Target, Caenorhabditis tetratricopeptide repeat protein 30 (possibly one domain of it): MTTVKDVLGIEKIELDSDPLKDKVKQSWLYRKRRQYDDAIQVLQIALEEAEERKEELPITRVYDEMANTFYEKMNIDEADKYFRIVIQRLVQLHGKKDFDPEFIGVSLKLADILAHKGELESAESGFKHCVRRQMKVMEEHMKKFSVAHGALVEDRHTVDTYGHIYTDPIALFGMTLEAYANFLINFCGEDRLAEAEEYMDEVMKISYQIYGASSAHTINMLNNFGAALVLKNR

Starting design, a 79-residue minibinder: MDREELLALFEERAEAALEGLPPPLRPAFRRVVRAKKHALKLIFIPRRRFDEDDDDDEDEDVERFLRAVFDDFFDDDDD

Predicted starting complex, target first:
């Protein structure tokens, strides 16, 4: 899941302007090709255009694309700067709460950034907060599951036809728990490995049920998890 | 309601919904139900580990994280 856009990034595909949407799409292509400087350059132009239109949602979405691009480039300081701008705008301008997918997605990135900066106590607090909120969201979703037509709604949200990712509460919970498990493996002591493996085993089962055993998503999770365990052992 | 009662309720509702579906849609619906049932079991694993936290521990985690990533944007209030 290292290059897959978060929920906020997916929603940005539907920007109101064709020229702005085109630049965002171009930045994704550059990012997939690991041409991070080209991606940032086109996003800087997109930001100027969004600012000239004085539309707050497109501005926030371009900031999020820049943050994810710097994060993938491993420029932690710039990613931190832009993700902090995004989360402040989500709350102040867009009315998002800490149980909304957009807030959770950015919070997971910021918690991981805190861990990379050595602020492990704050990082773990962030991951635990996200897990607790997603546990409540998923629990409430399950309590309200009903209706013969719920299968069609669930198919739209739970990857019916196997295409819709990251807006489904089950998938978001899996991503959140995976992020916390990776934090435990990469930044915590060996006494936390059993806890992390327990979480990852359950996340893998969810991924298998949602995406299938041979999906690129499931295969990437297996490879990343195996690599993390090898590095932790030495 | 305990976790086993919630699971039983979910299964009961899923079976009722299945019988209302046209037969060609039933296999896809069963796959969704199995995924959701498995996810519900996953809540129990991290919930066991988090059930020992009290409300003060949760509040401390929220405050510590938000202070680390916000610049006093909320002036002491978190929503």
């Amino acid at each position: 899941m290292t290059t897959v856009k978060d929920v906020l990034g997916i929603e940005k595909i539907e920007l109101d302007s064709d020229p702005l949407k085109d630049k965002v799409k171009q930045s994704w292509l550059y990012r997939k090709r690991r041409q991070y400087d080209d991606a940032i350059q086109v996003l800087q132009i997109a930001l100027e255009e969004a600012e000239e239109r004085k539309e707050e949602l497109p501005i926030t979405r371009v900031y999020d694309e820049m943050a994810n691009t710097f994060y993938e480039k491993m420029n932690i300081d710039e990613a931190d700067k832009y993700f902090r701008i995004v989360i402040q705008r989500l709350v102040q301008l867009h009315g998002k709460k800490d149980f909304d997918p957009e807030f959770i997605g950015v919070s997971l990135k910021l918690a991981d950034i805190l861990a990379h900066k050595g602020e492990l106590e704050s990082a773990e607090s962030g991951f635990k907060h996200c897990v607790r909120r997603q546990m409540k969201v998923m629990e409430e979703h399950m309590k309200k599951f009903s209706v013969a037509h719920g299968a069609l709604v669930e198919d739209r949200h739970t990857v019916d036809t196997y295409g819709h990712i990251y807006t489904d509460p089950i998938a978001l919970f899996g991503m959140t728990l995976e992020a916390y498990a990776n934090f435990l493996i990469n930044f915590c002591g060996e006494d936390r490995l059993a806890e992390a493996e327990e979480y990852m085993d359950e996340v893998m089962k969810i991924s298998y049920q949602i995406y299938g055993a041979s999906s690129a998503h499931t295969i990437n999770m297996l490879n990343n998890f195996g690599a993390a365990l090898v590095l932790k052992n030495r | 309601m305990d976790r086993e009662e919630l699971l039983a309720l979910f299964e009961e509702r899923a079976e009722a919904a299945l019988e209302g579906l046209p037969p060609p849609l039933r296999p896809a619906f069963r796959r969704v139900v199995r995924a959701k049932k498995h996810a519900l079991k996953l809540i129990f694993i991290p919930r066991r580990r988090f059930d020992e936290d009290d409300d003060d521990d949760e509040d401390e985690d929220v405050e510590r994280f938000l202070r680390a990533v916000f610049d006093d944007f909320f002036d002491d209030d978190d929503d």

The site is a mostly helical surface where nonpolar side chains lie among charged ones. The binder's first helix rests near the target's Met142 and Phe145, its second runs past Phe173, Met135 and Glu202, and its third crosses Ser125 toward Arg84. Every structure and outcome here is a computed prediction, untested by experiment.

## Mutant 1: position 70

Swapping Phe70 to Asp, in the third helix, leaves the prediction about level with the starting design. The ring lay against the target's Ile87 and Gln88, whereas aspartate leaves Ile87 and hydrogen-bonds to Gln88. A polar contact apparently serves as well as a nonpolar one here. The starting design remains the current lead.

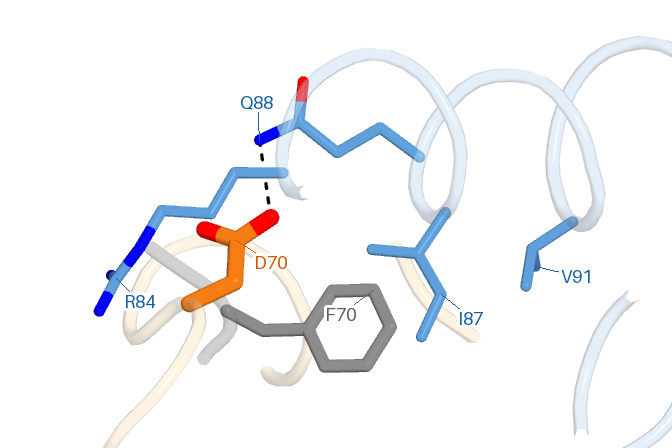
Phe70 to Asp beside the target's Ile87 and Gln88, with the old side chain gray, the new one orange and target residues blue. The close-ups each come from a single predicted structure, whose polar contacts are dashed; only those that persist from model to model count as bonds in the text.

## Mutant 2: positions 25, 49 and 73

Leu25 to Glu, Arg49 to His and Phe73 to His together come out ahead and become the current lead. In the second helix, His49 keeps arginine's contacts with the target's Glu195 and Tyr199, but replaces the salt bridge to Glu198 with a hydrogen bond. Glu25 gives up a faint touch on the target's Leu152, while His73, in a loop, newly reaches Arg84. The binder's Met1 and Leu9 also meet the target's Lys143. No single swap can be credited.

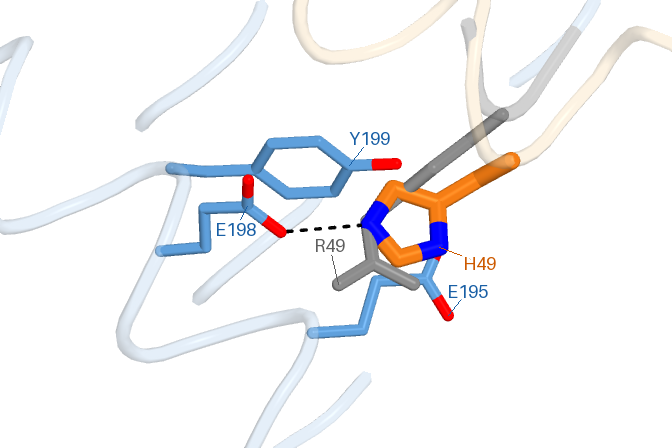
Arg49 to His near the target's Glu195, Glu198 and Tyr199.

## Mutant 3: positions 53, 58 and 68

With Asp53 to Ile, Glu58 to Phe and Ala68 to Thr, the mutant falls far behind and is dropped. The model cannot place it reliably, so only the old contacts offer clues. Loop residue Asp53 formed salt bridges with the target's Lys128 and Arg132, and third-helix Glu58 with Lys136. Nonpolar replacements probably suit this basic patch poorly, though branched threonine may also disturb Ala68's fit against the target's Leu114.

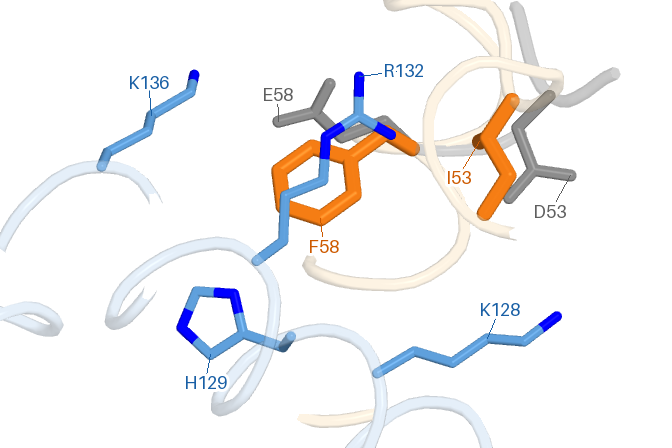
Asp53 to Ile and Glu58 to Phe, with the target's Lys128, Arg132 and Lys136.

## Mutant 4: positions 42, 47 and 48

Three second-helix swaps, Leu42 to Ile, Arg47 to Tyr and Arg48 to Ala, come out behind the current lead. Isoleucine, which branches nearer the backbone than leucine, still touches the target's Phe173 and Ile206 but misses Leu177 and Val203. Tyr47 stays on the target's Met135 without the salt bridge to Glu139, and Ala48 loses the one to Glu198. Poorer packing, lost charge pairing or both could be responsible.

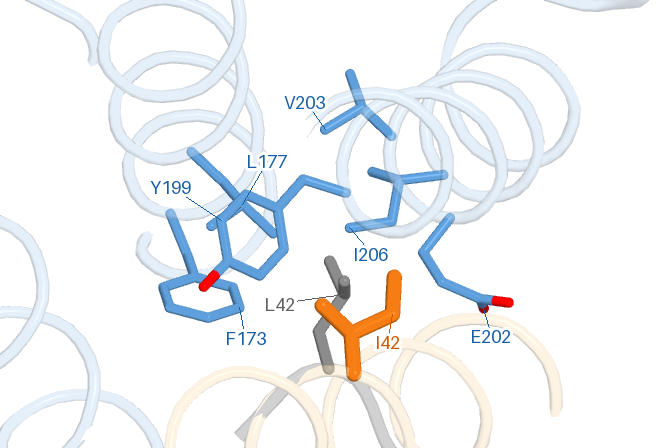
Leu42 to Ile among the target's Phe173, Leu177, Val203 and Ile206.

## Mutant 5: position 64

Arg64 to Val, alone, puts the design behind in the prediction and is not kept. From the third helix, arginine made a salt bridge with the target's Glu121 and a hydrogen bond with Ser125. Valine still touches the target's Ser122 and Ser125 but can form neither bond, which suggests that this polar spot favors arginine's long reach and charged tip.

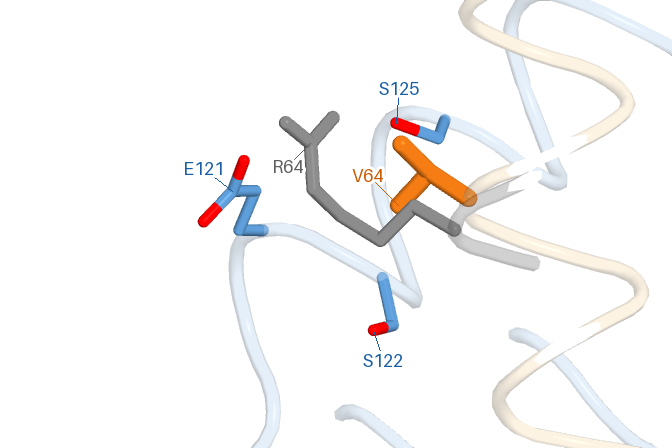
Arg64 to Val facing the target's Glu121, Ser122 and Ser125.

## Mutant 6: position 34

Arg34 to Asn comes out ahead and is carried forward. In the second helix, arginine only grazed the target's Gln209, while the shorter, neutral asparagine settles against it. The binder's Leu42 also gains the target's Tyr199, although Met1, Leu9 and Arg13 all lose hold of its Lys143. A closer fit along the second helix may outweigh those losses.

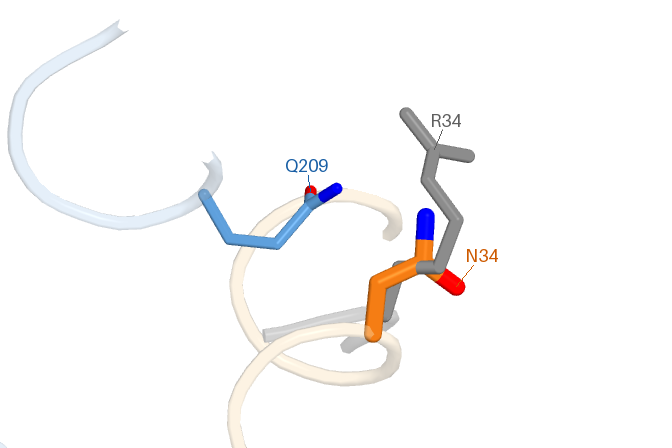
Arg34 to Asn next to the target's Gln209.

## Mutant 7: positions 43 and 64

Pairing Ile43 to Val with Arg64 to Lys leaves the mutant far behind the current lead. No dependable complex emerges. Ile43, in the second helix, lay against the target's Met138, Glu139 and Phe173, a space valine might underfill. Lysine keeps a positive charge but lacks the flat, multi-donor group with which Arg64 engaged the target's Glu121 and Ser125. Both swaps look conservative, and either could be at fault.

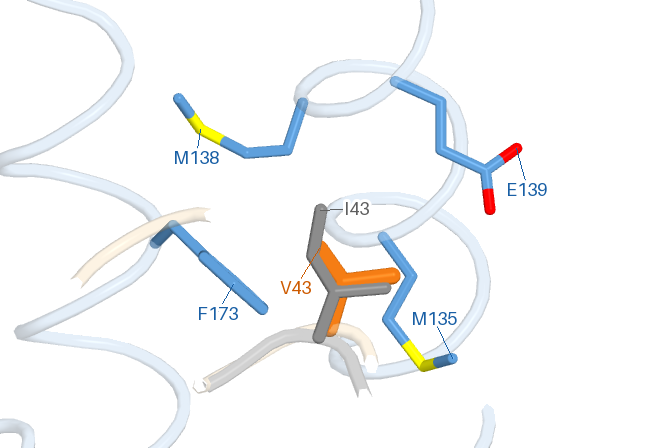
Ile43 to Val near the target's Met138, Glu139 and Phe173.

## Mutant 8: positions 43 and 66

The prediction puts Ile43 to Met with Leu66 to Phe ahead, making this the current lead. Flexible methionine meets the same target residues as isoleucine did. In the third helix, leucine scarcely reached the target's Phe103, whereas phenylalanine rests against both Phe103 and His129, plausible partners for an aromatic ring. The binder's Asp61 also picks up the target's Lys128. Neither swap is tested alone, so the gain belongs to the pair.

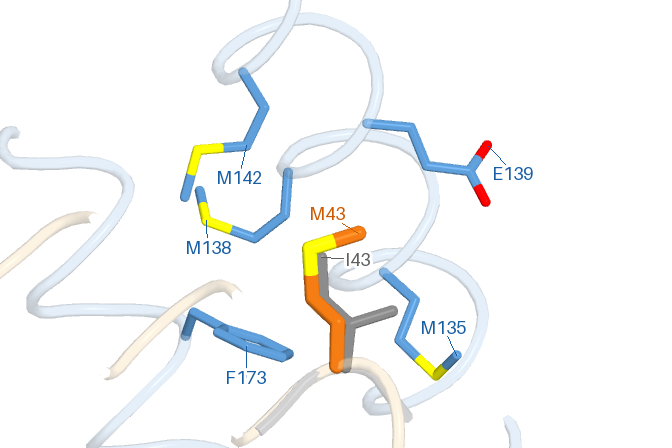
Ile43 to Met among the target's Met138, Glu139 and Phe173.

## Mutant 9: positions 3, 6 and 9

Arg3 to Tyr, Leu6 to Met and Leu9 to Glu, all in the first helix, come out ahead and are adopted. None of these positions steadily touches the target just before or after the swaps, so direct contacts do not explain the result. Elsewhere, the binder's Ala17 and Phe29 reach the target's Phe145 and Lys41 pairs with its Glu202, while contacts with its Ile170 and Val203 are lost. The helices may be sitting slightly differently.

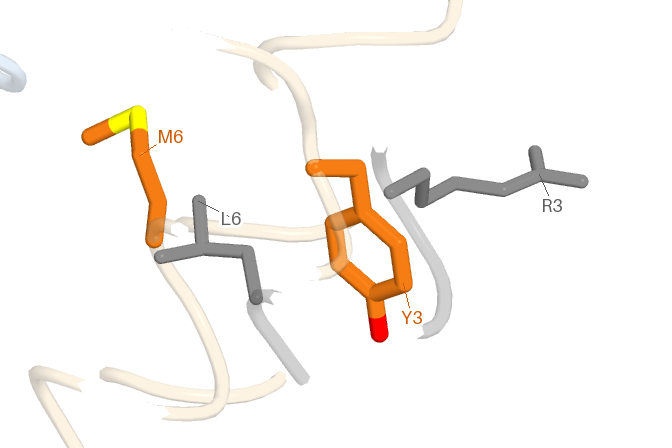
Arg3 to Tyr and Leu6 to Met, with no target residue close enough to draw.

## Mutant 10: position 36

Lys36 to Arg makes no clear difference, and the current lead stands. This second-helix lysine lay along the target's His141, Met142, Phe145 and Ile170 and hydrogen-bonded to the backbone of Lys144. Arginine gives up Phe145 and that bond, but gains a hydrogen bond to His141 and a salt bridge with the target's Asp168. A new salt bridge need not bring a net gain.

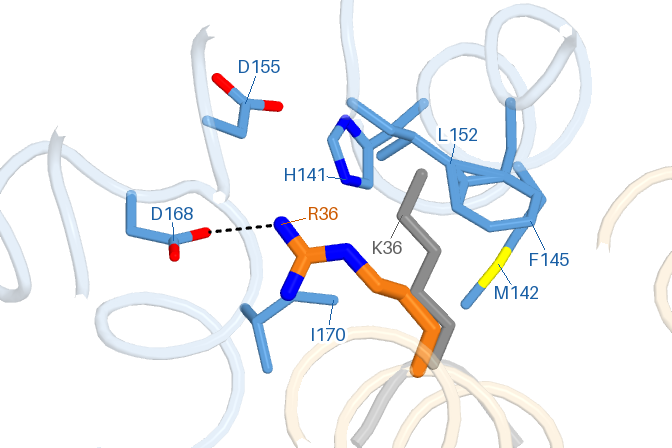
Lys36 to Arg near the target's His141, Phe145 and Asp168.

## Mutant 11: positions 35 and 65

Ala35 to Phe plus Phe65 to Leu comes out far behind and is discarded. The binder shifts on the target. In the third helix, Phe65 filled a pocket lined by the target's Ser107, Leu110, Ala111, Leu114, Ser125 and Gly126, but leucine touches only His129. In the second helix, Phe35 adds the target's Ile206 and Ile210 to alanine's contacts. An emptied pocket is a likely cause, though the added bulk could also displace the binder.

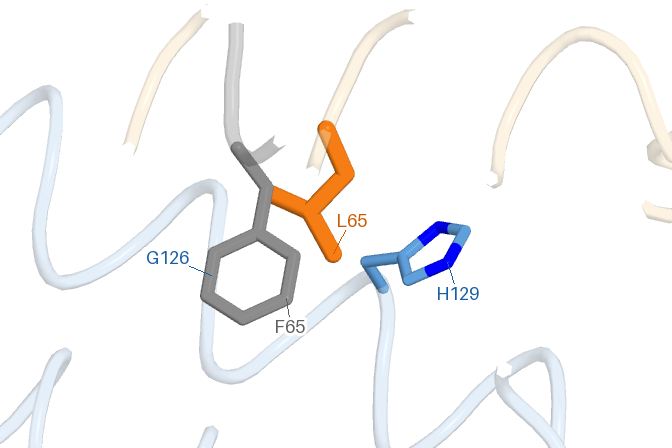
Phe65 to Leu near the target's Gly126 and His129, with the old binder laid onto the new pose.

## Mutant 12: positions 46 and 68

The mutant carrying Pro46 to Tyr and Ala68 to Ile falls behind and is set aside. Second-helix Tyr46 keeps proline's contacts with the target's Val131, Met135 and Tyr199 and adds Tyr180, but the binder's Phe50 loses the target's Val131 and Arg132. Ile68 forfeits alanine's backbone hydrogen bond to the target's Arg84 and only skims Leu114. Larger side chains may be crowding spots that were already well filled.

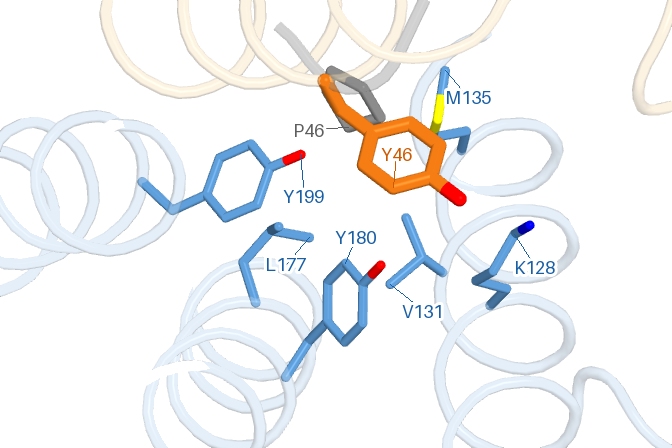
Pro46 to Tyr among the target's Val131, Met135, Tyr180 and Tyr199.

## Mutant 13: positions 49, 50 and 62

His49 to Gly, Phe50 to Thr and Val62 to Ala trail the current lead in the prediction. Loop residue Phe50 nestled between the target's Val131, Tyr180 and the long side chains of Lys128 and Arg132, where threonine makes no lasting contact. Gly49 loses the target's Glu195 and Glu198, while third-helix Ala62 still meets His129. The missing ring is a reasonable suspect, but glycine could also loosen the end of the second helix.

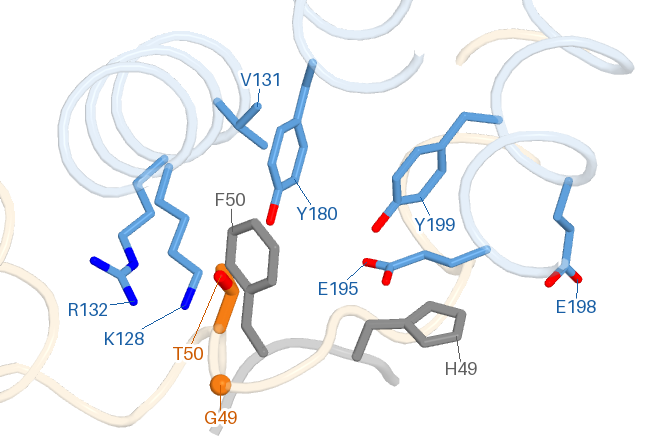
His49 to Gly and Phe50 to Thr, with the target's Lys128, Val131, Arg132, Tyr180 and Glu198.

## Mutant 14: positions 57, 65 and 66

In the third helix, Asp57 to Glu, Phe65 to Trp and Phe66 to Ile come out behind and are not retained. Tryptophan occupies much of the same pocket, trading the target's Ser125 for His129. Ile66 leaves the target's Phe103 and His129, and Glu57 loses a marginal contact with Arg132. Farther along, the binder's Ala68 and Phe70 lose the target's Leu114 and Ile87, so the larger ring may be nudging the helix away.

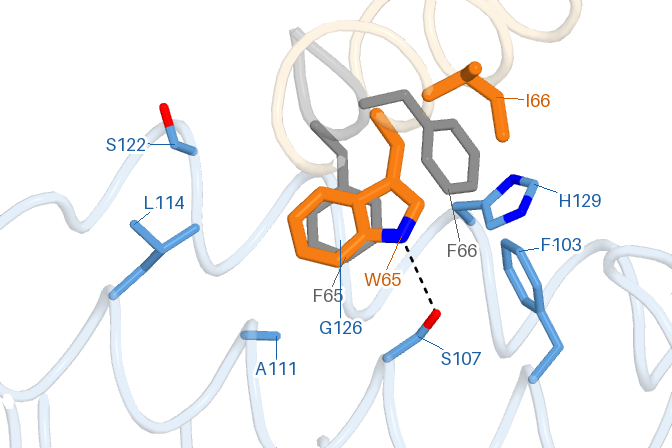
Phe65 to Trp and Phe66 to Ile near the target's Phe103, Leu114 and His129.

## Mutant 15: position 10

Phe10 to Leu ties with the current lead, which stays in place. The smaller first-helix side chain keeps the target's Phe145 but no longer reaches Met142. The binder's Leu40 now touches that methionine and Asp72 forms a salt bridge with the target's Arg84, possibly making up the difference.

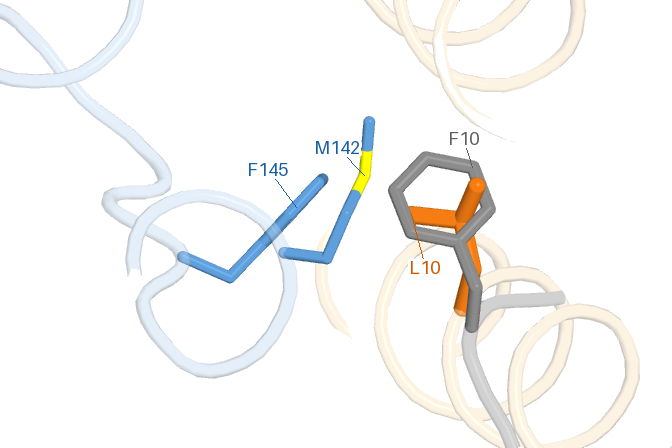
Phe10 to Leu beside the target's Met142 and Phe145.

## Mutant 16: positions 49 and 70

Combining His49 to Tyr with Phe70 to Leu leaves the prediction essentially unchanged, and neither swap is adopted. Like histidine, tyrosine rests on the target's Glu195 and hydrogen-bonds to Glu198. Leu70 keeps the target's Gln88 and loses Ile87, as aspartate did, again suggesting that this position needs no ring.

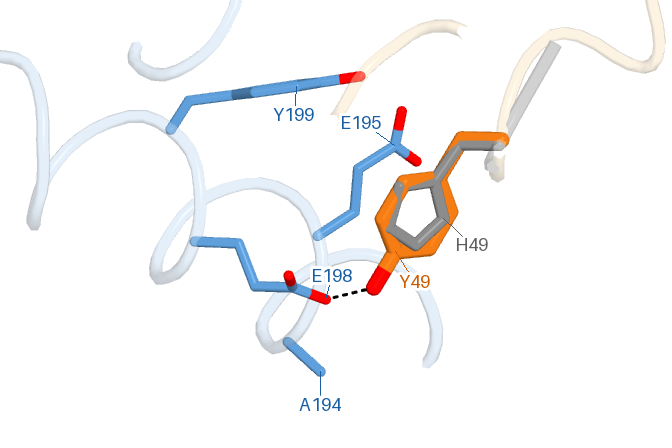
His49 to Tyr by the target's Glu195 and Glu198.

## Mutant 17: positions 36, 47 and 66

Lys36 to Gly, Arg47 to Ala and Phe66 to Asn come out about even with the current lead, which is retained. Gly36 only brushes the target's Met142 and Ile170, Ala47 loses Met135 and the Glu139 salt bridge, and Asn66 leaves Phe103 and His129. The binder's Val32 and Val33 take over from Arg13 and Ala17 on the target's Phe145, but the contacts do not fully explain such tolerance. Evidently, well-connected side chains can be dispensable.

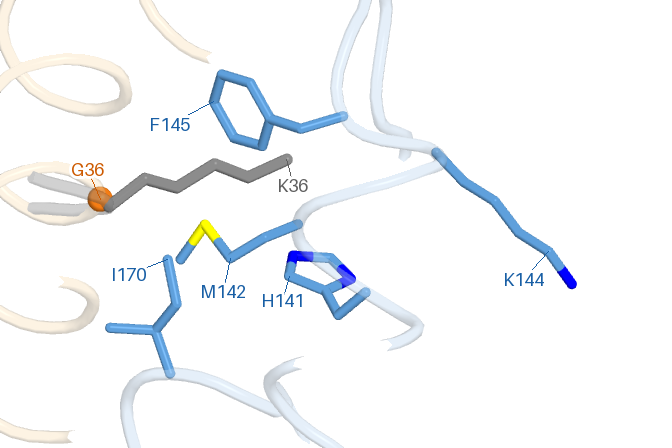
Lys36 to Gly near the target's His141, Met142, Phe145 and Ile170.

## What the target wants

The best design overall is mutant 9, which also carries the swaps of mutants 2, 6 and 8. It comes out far ahead of the start, with a confidently predicted interface.

Final design: MDYEEMLAEFEERAEAALEGLPPPERPAFRRVVNAKKHALKLMFIPRRHFDEDDDDDEDEDVERFFRAVFDDHFDDDDD

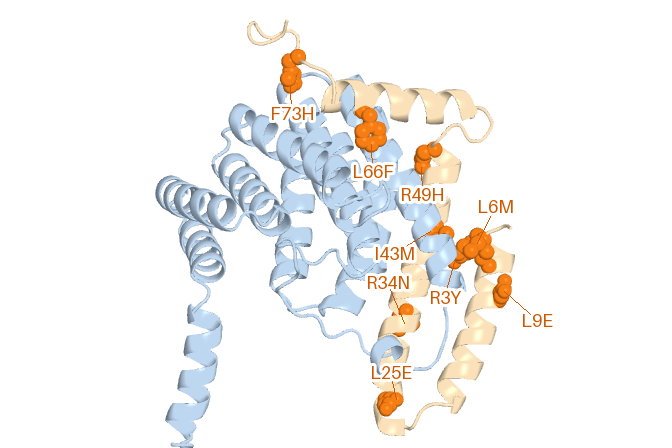
The final complex, with the target pale blue, the binder pale orange and side chains that differ from the start as orange spheres.

The predictions favor arginine at binder position 64, facing the target's Glu121 and Ser125, and asparagine over arginine at 34, beside its Gln209. Both preferences rest on single swaps.

Combined swaps give less certain guidance. They favor phenylalanine at 65 in the pocket by the target's Leu110 and Leu114, phenylalanine at 50 against its Val131 and Tyr180, and leucine at 42 and methionine at 43 around its Phe173. They also favor acidic residues at 53 and 58 near the target's basic patch, and a hydrogen-bonding side chain at 49 for its Glu198. Binder positions 10, 36, 47, 66 and 70 appear more forgiving.

The changes to avoid, judging by these predictions, are replacing Arg64, resizing Phe65, shrinking Phe50, stripping the acidic pair, and adding bulk at Ala35, Pro46 or Ala68.